Designing a nanobody against a RelE/ParE family toxin

The target is a type II toxin-antitoxin system RelE/ParE family toxin from Sulfurimonas sp., possibly a single domain of it.

Target sequence: MQIIFKDSFSARLDEILDYISEDSVKEALSFNSQLYKKIKDIPLMPYKCRKSTHYNNDNIRDLIFKGYTIAYLVGHEHIVILGILKYRQTF

Starting nanobody, numbered sequentially along the chain: QVQLVESGGGLVQAGGSLRLSCAASGSDFSIIEMGWYRQAPGKQREVVATSLLGGLILYADSVKGRFTISRDNDKNTVDLQMNNLKPEDTADYYCRAETLTSSGILNDYWGQGTQVTVSS

Here is the predicted structure of the unmutated complex.
């Protein structure tokens, strides 16, 4: 199962990494590498993560990582990484 | 499999310039980071300049304004233009690529290194 990254994900991740890099470039690069380590494992159990709180579609899932939400779509032969947002709790 | 080929190091006087080049061979992978790191005698390896999947470029504070990274996605190359070189820039310079293959394998590749020596 292939992983596809939408431009909306890459652009938002760049914004997050740029923000982290103001304090530490090393930390921004560590964040980037650790995030991709989590993303690469999505095809092993595509539905393990909870249903997306931003979409009304059971095939869209939310991966939570270091206070961020990564929304992805489980397609027929692809995982599509849709975006990344600051994690929000409703309480 | 990815192989990194580096070139461009050498000896230069302070105030001079060098251009480093790195080419990543192969296909069927996404490069999620590609850039330049350095290790000076008695110091730990540190990022110099690197580019990320979305196009963000990050520089160490010590090189901002003097070094420029450029990436060619068609050739899978990353070049580092180093201007106004200082003796403190003396180090071994390493190309690094972090890749994600189409089969979901995450790999970390380092070049052999190239020595840059800046004399006063």
């Amino acid at each position: 199962m292939q992983i596809i990254f939408k431009d909306s994900f890459s652009a938002r991740l760049d914004e997050i990494l740029d923000y982290i890099s103001e304090d530490s470039v090393k930390e921004a690069l560590s964040f980037n590498s650790q995030l991709y380590k989590k993303i690469k494992d999505i095809p092993l159990m595509p539905y393990k993560c909870r249903k997306s709180t931003h979409y009304n579609n059971d095939n869209i899932r939310d991966l939570i990582f270091k206070g961020y939400t990564i929304a992805y779509l489980v397609g027929h032969e692809h995982i599509v990484i849709l975006g990344i947002l600051k994690y929000r709790q409703t309480f | 499999q990815v192989q990194l080929v580096e070139s461009g190091g050498g000896l230069v006087q302070a105030g001079g310039s060098l251009r480093l080049s790195c080419a990543a061979s192969g296909s069927d992978f996404s490069i999620i980071e590609m850039g330049w790191y350095r290790q000076a005698p008695g110091k730990q390896r540190e990022v110099v300049a690197t580019s990320l999947l979305g196009g963000l470029i990050l520089y160490a504070d010590s090189v901002k304004g003097r070094f420029t990274i450029s990436r060619d996605n068609d050739k899978n190359t990353v070049d580092l233009q180093m201007n106004n070189l200082k003796p403190e820039d003396t180090a071994d310079y390493y190309c690094r690529a972090e890749t994600l293959t189409s089969s979901g394998i995450l790999n970390d590749y380092w070049g052999q290194g190239t020595q840059v020596t800046v004399s006063s």

Every structure and outcome here is a computer prediction, not a lab result.

Do I32V, E33D, L53F and E98D together bring stronger binding than the starting design, our first baseline? Result: No, predicted binding weakens greatly. In the baseline, I32 (CDR1) rests on target Y36, E33 (CDR1) grazes target L29, L53 (CDR2) lies against target F5, and E98 (CDR3) hydrogen-bonds to target S33. The mutant has no reliable pose, and no single change can be blamed.

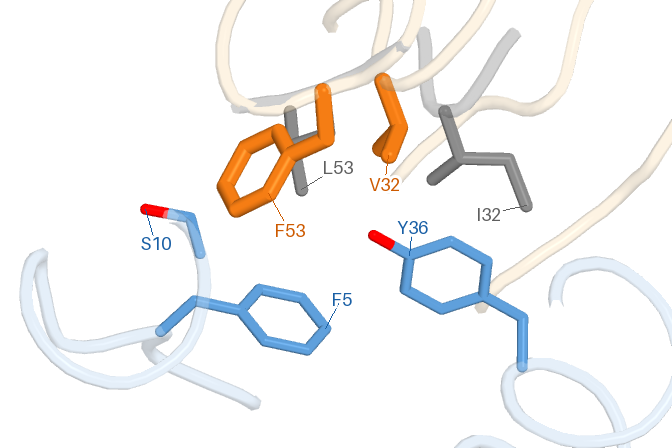
L53F and I32V near target F5, S10 and Y36, with old side chains gray, new ones orange and target residues blue. The close-ups each come from a single predicted structure, whose polar contacts are dashed; the description keeps to bonds found in a majority of the models.

Does L52S in CDR2 weaken or strengthen binding? Result: It weakens predicted binding sharply. Binder L52 sits against target L17, whereas the mutant cannot be placed with confidence. Small, polar serine probably leaves that hydrophobic spot uncovered.

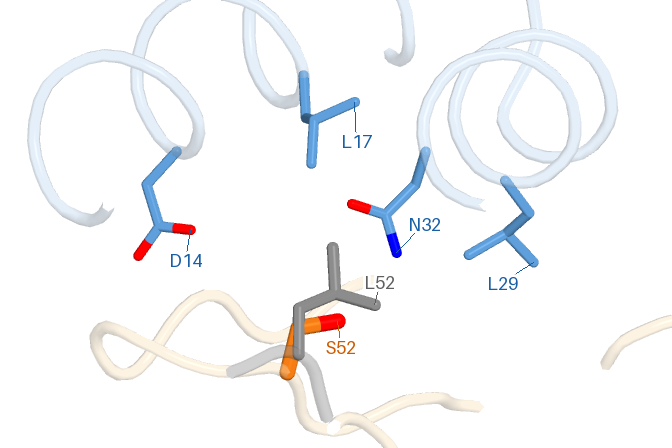
L52S laid onto the baseline pose, with target D14, L17, L29 and N32.

Would L100Y in CDR3 be worth keeping? Result: No, computed binding declines steeply. Binder L100 packs against target F5, and with tyrosine the pose becomes uncertain. The larger ring and its hydroxyl may not fit where leucine does.

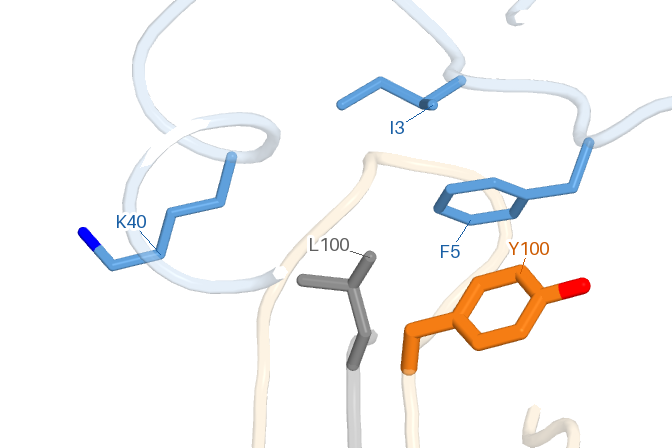
L100Y with target I3, F5 and K40.

How does the mutant with I32V alone bind compared with the baseline? Result: It is predicted to bind more weakly. Valine still meets target Y36, so the contacts do not explain the loss, though a side chain one carbon smaller may cover the ring less well.

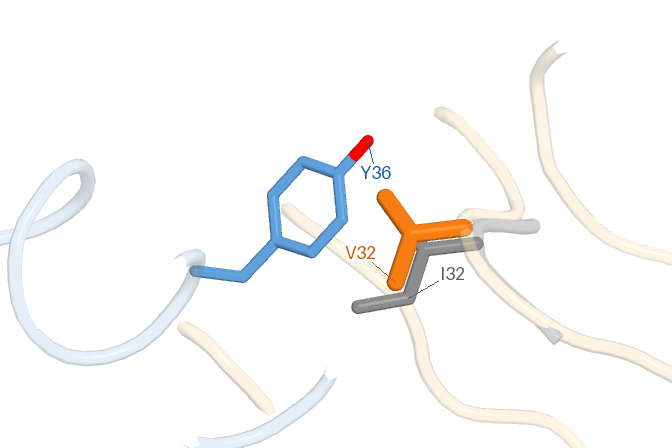
I32V with target Y36.

Does the Y59R mutant lose affinity? Result: No, it gains predicted affinity and becomes the baseline. Tyrosine and arginine alike only brush target V25 from this CDR2 position, and neighboring binder L58 loses its contact with target S21. Nothing in these contacts accounts for the gain.

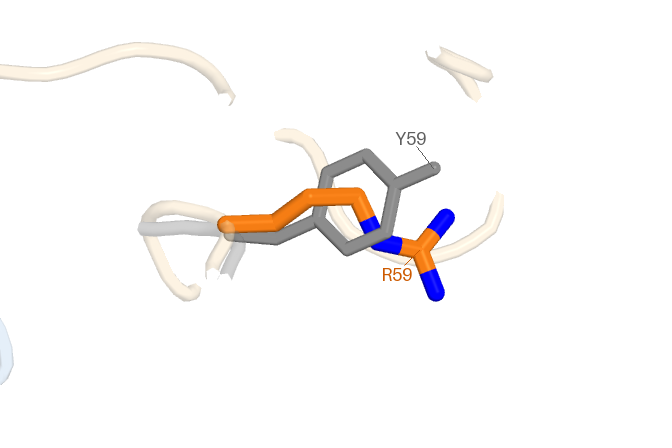
Y59R, with no target residue close enough to draw.

Would you expect L106E in CDR3 to help the binder engage the target? Result: No, it is expected to hinder engagement. Binder L106 leans on target K37, while glutamate finds no lasting contact. An acid might seem a natural partner for lysine, but the lysine's nonpolar stem appears to matter more here than its charge.

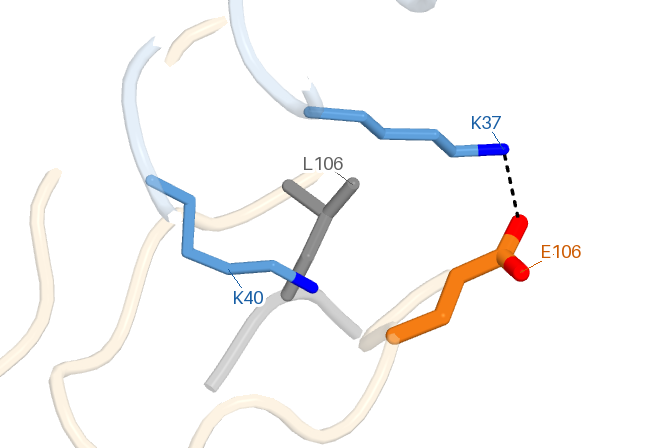
L106E with target K37 and K40, the old binder laid onto the new pose.

Does L56K in CDR2 bring stronger binding than the baseline? Result: No, modelled binding is far weaker. Binder L56 nestles against target D14, L17 and D18, and makes a backbone hydrogen bond to D14. The mutant has no dependable pose, suggesting that the nearby acids cannot compensate for lost hydrophobic packing.

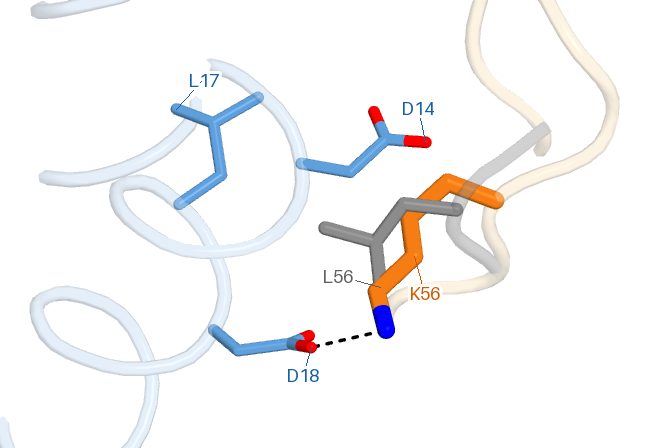
L56K with target D14, L17 and D18.

Does G104N in CDR3 weaken or strengthen binding? Result: It strengthens predicted binding and joins the baseline. Glycine hardly reaches target K40, but asparagine hydrogen-bonds to the backbone of target M1 and rests on target I3. This hold on the target's N-terminus plausibly outweighs the accompanying loss of packing between binder S102 and target Q2.

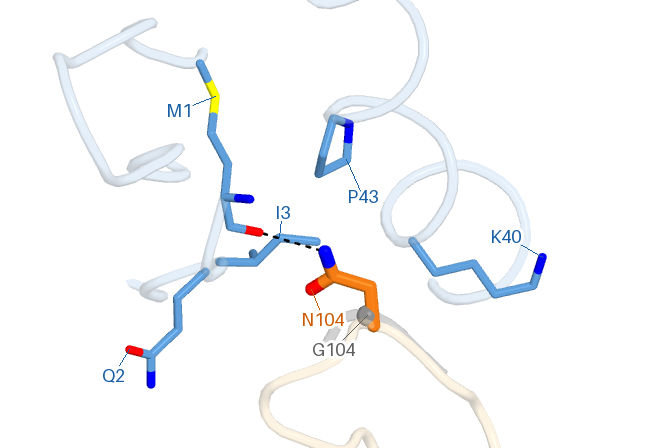
G104N with target M1, Q2, I3, K40 and P43.

Would S102L in CDR3 be worth keeping? Result: Not especially; predicted binding barely changes, and the baseline stands. Leucine settles against target Q2, which serine now only skims. Covering this polar residue seems to be worth little.

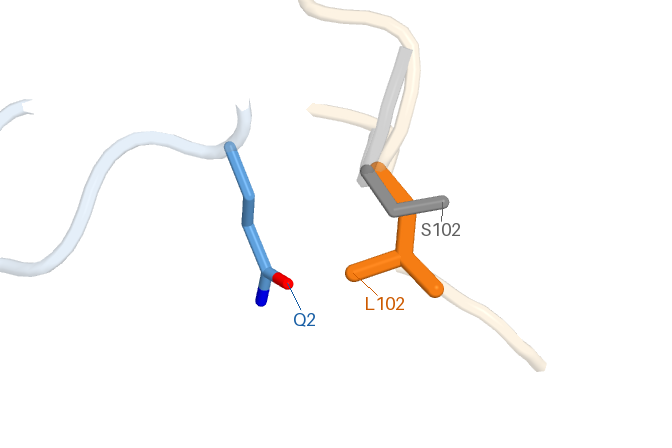
S102L with target Q2.

How does the N104Q mutant bind compared with the baseline? Result: It is computed to bind more weakly, so asparagine stays. Glutamine keeps the hydrogen bond to target M1 and the contact with I3, and also reaches target Q2 and P43. Extra contacts need not help: the longer, more flexible side chain may cost more to hold in place.

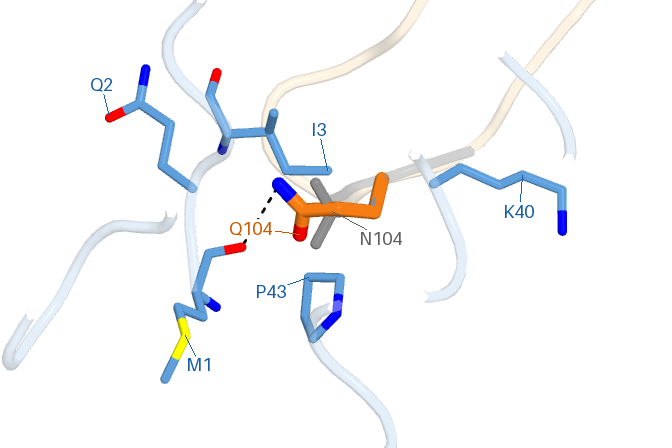
N104Q with target M1, Q2, I3, K40 and P43.

Does the L58Y mutant lose affinity? Result: Yes, much predicted affinity is lost. Binder L58, in CDR2, fits against V25 and L29 on a target helix, and no convincing pose emerges with tyrosine. Its ring is probably too bulky for this aliphatic patch.

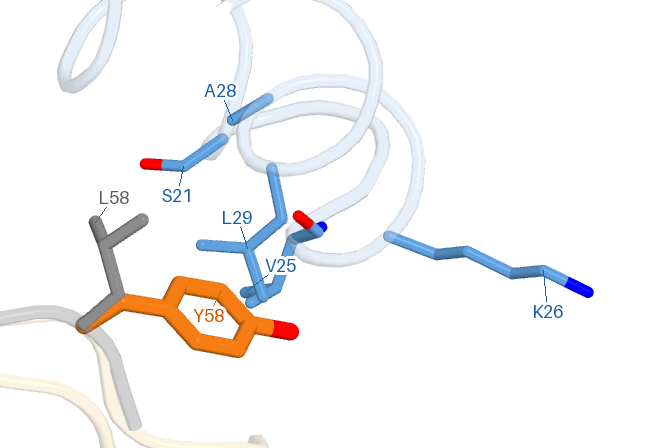
L58Y laid onto the baseline pose, with target S21, V25, K26, A28 and L29.

Would you expect F29Y, L53F, E98M and S102R together to help engagement? Result: Yes, they are predicted to help, and all four enter the baseline. Binder position 29 (CDR1) has no stable target contact either way, and R102, like serine, only grazes target Q2. Binder F53 keeps leucine's contact with target F5 but not with Y36. Binder M98 still lies against target S33, without glutamate's hydrogen bond. Better aromatic packing or removal of a partly buried charge could contribute, but no change can be credited individually.

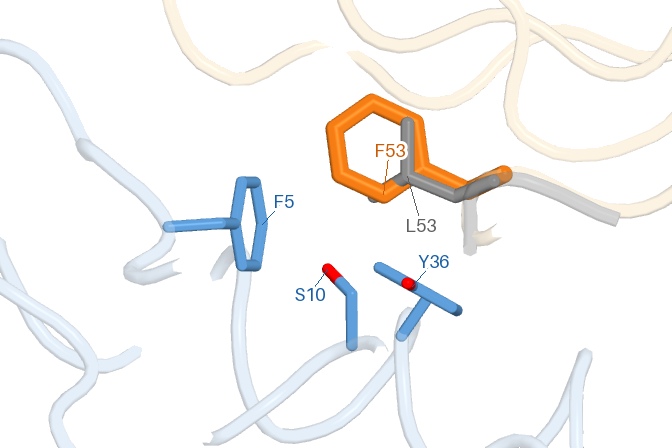
L53F with target F5, S10 and Y36.

Does L56K bring stronger binding on this newer baseline? Result: No, predicted binding weakens, though less drastically than before. Lysine retains the backbone hydrogen bond to target D14 and the packing on D14 and D18, but trades target L17 for E15. That again points to the value of the leucine-to-leucine contact.

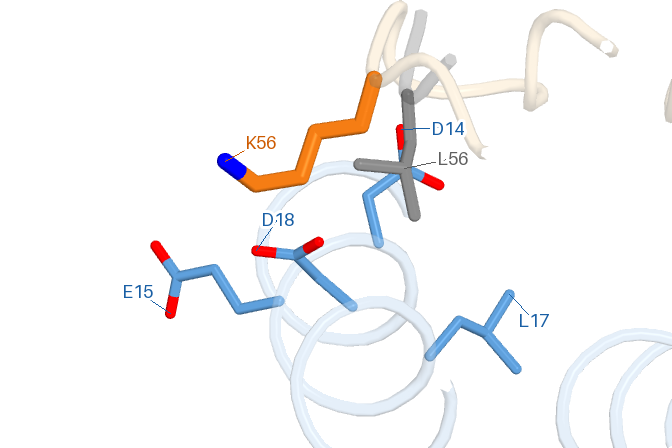
L56K with target D14, E15, L17 and D18.

Do G54R, L58H, R102M and L106M together weaken or strengthen binding? Result: They weaken modelled binding severely. In the baseline, G54 (CDR2) skirts target S10 and D14, and R102 skirts target Q2. Binder L58 covers target V25 and L29, while L106 spans target Y36, K37 and K40. The mutant lacks a trustworthy pose; replacing two packing leucines is a possible cause, but the effects cannot be separated.

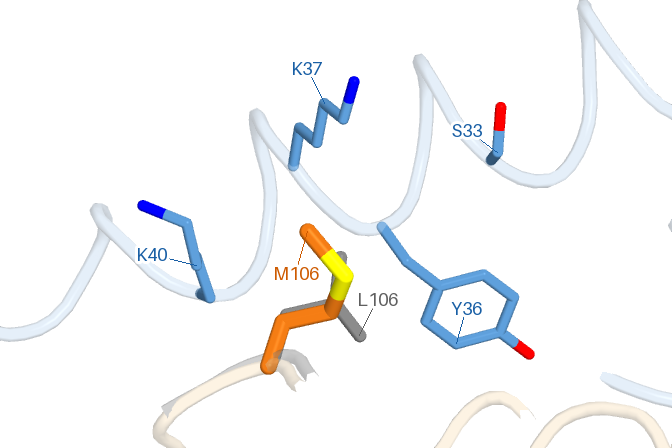
L106M laid onto the baseline pose, with target S33, Y36, K37 and K40.

Would F53D be worth keeping? Result: No, computed binding declines. Aspartate gives up phenylalanine's packing on target F5 and hydrogen-bonds to target S10 instead. The polar bond seems a poor exchange for the hydrophobic contact.

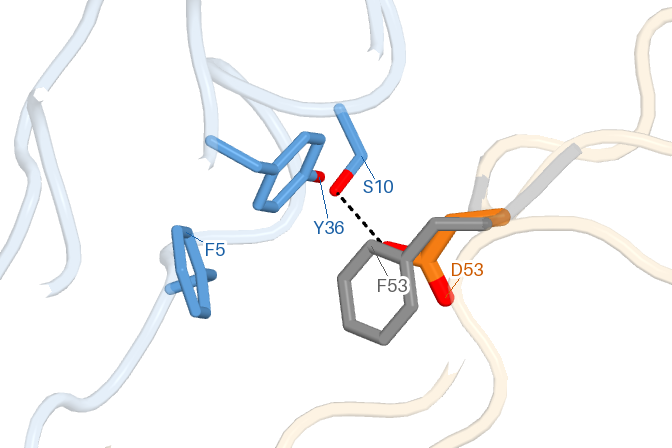
F53D with target F5, S10 and Y36.

How does the mutant with G54T, L56M, R59N and L106Y bind compared with the baseline? Result: It is predicted to bind far more weakly, with no settled pose. Binder G54 and R59 have only glancing contacts, but L56 covers target D14, L17 and D18, and L106 covers target Y36, K37 and K40. Disturbing those leucines may be responsible, though none of these changes is tested alone.

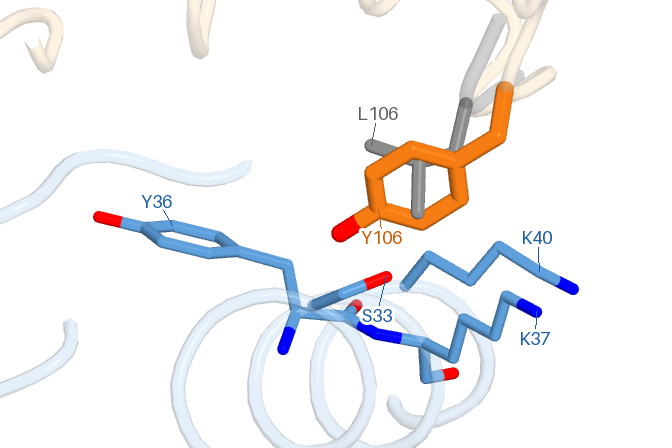
L106Y with target S33, Y36, K37 and K40.

The best design overall carries F29Y, L53F, Y59R, E98M, S102R and G104N. It is predicted to bind far better than the start, with a confidently modelled interface.

Final sequence: QVQLVESGGGLVQAGGSLRLSCAASGSDYSIIEMGWYRQAPGKQREVVATSLFGGLILRADSVKGRFTISRDNDKNTVDLQMNNLKPEDTADYYCRAMTLTRSNILNDYWGQGTQVTVSS

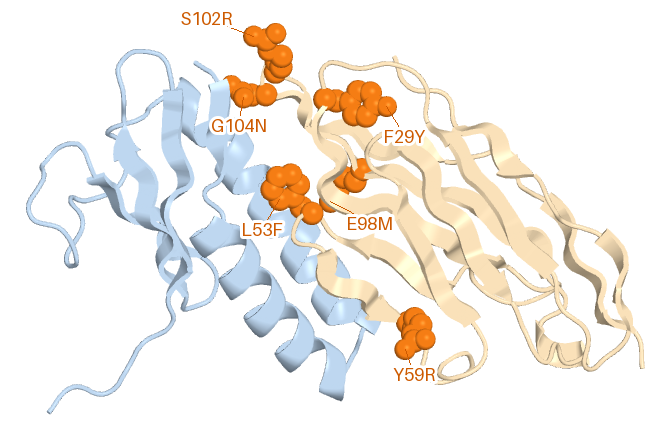
The final complex, with the target pale blue, the binder pale orange and side chains that differ from the start as orange spheres.

What does this target want from a binder? The predictions favor a largely hydrophobic surface of well-fitted side chains. In CDR2, that means leucines at 52 and 56 near target L17, and at 58 against target V25 and L29, with binder V47 and T50 also meeting L29. Binder F53 and L100 cover target F5, I32 meets target Y36, and L106 lies along target Y36, K37 and K40. The favored polar contacts are the backbone hydrogen bond from binder 56 to target D14 and the bond from binder N104 to the backbone of target M1. Arginine is favored at binder 59 for unclear reasons, M98 is supported only as part of a group, and position 102 appears tolerant.

The predictions disfavor charges at binder 53, 56 and 106, even beside oppositely charged target residues, and tyrosine at 58 or 100. They also argue against shrinking binder I32 or L52 and against lengthening N104.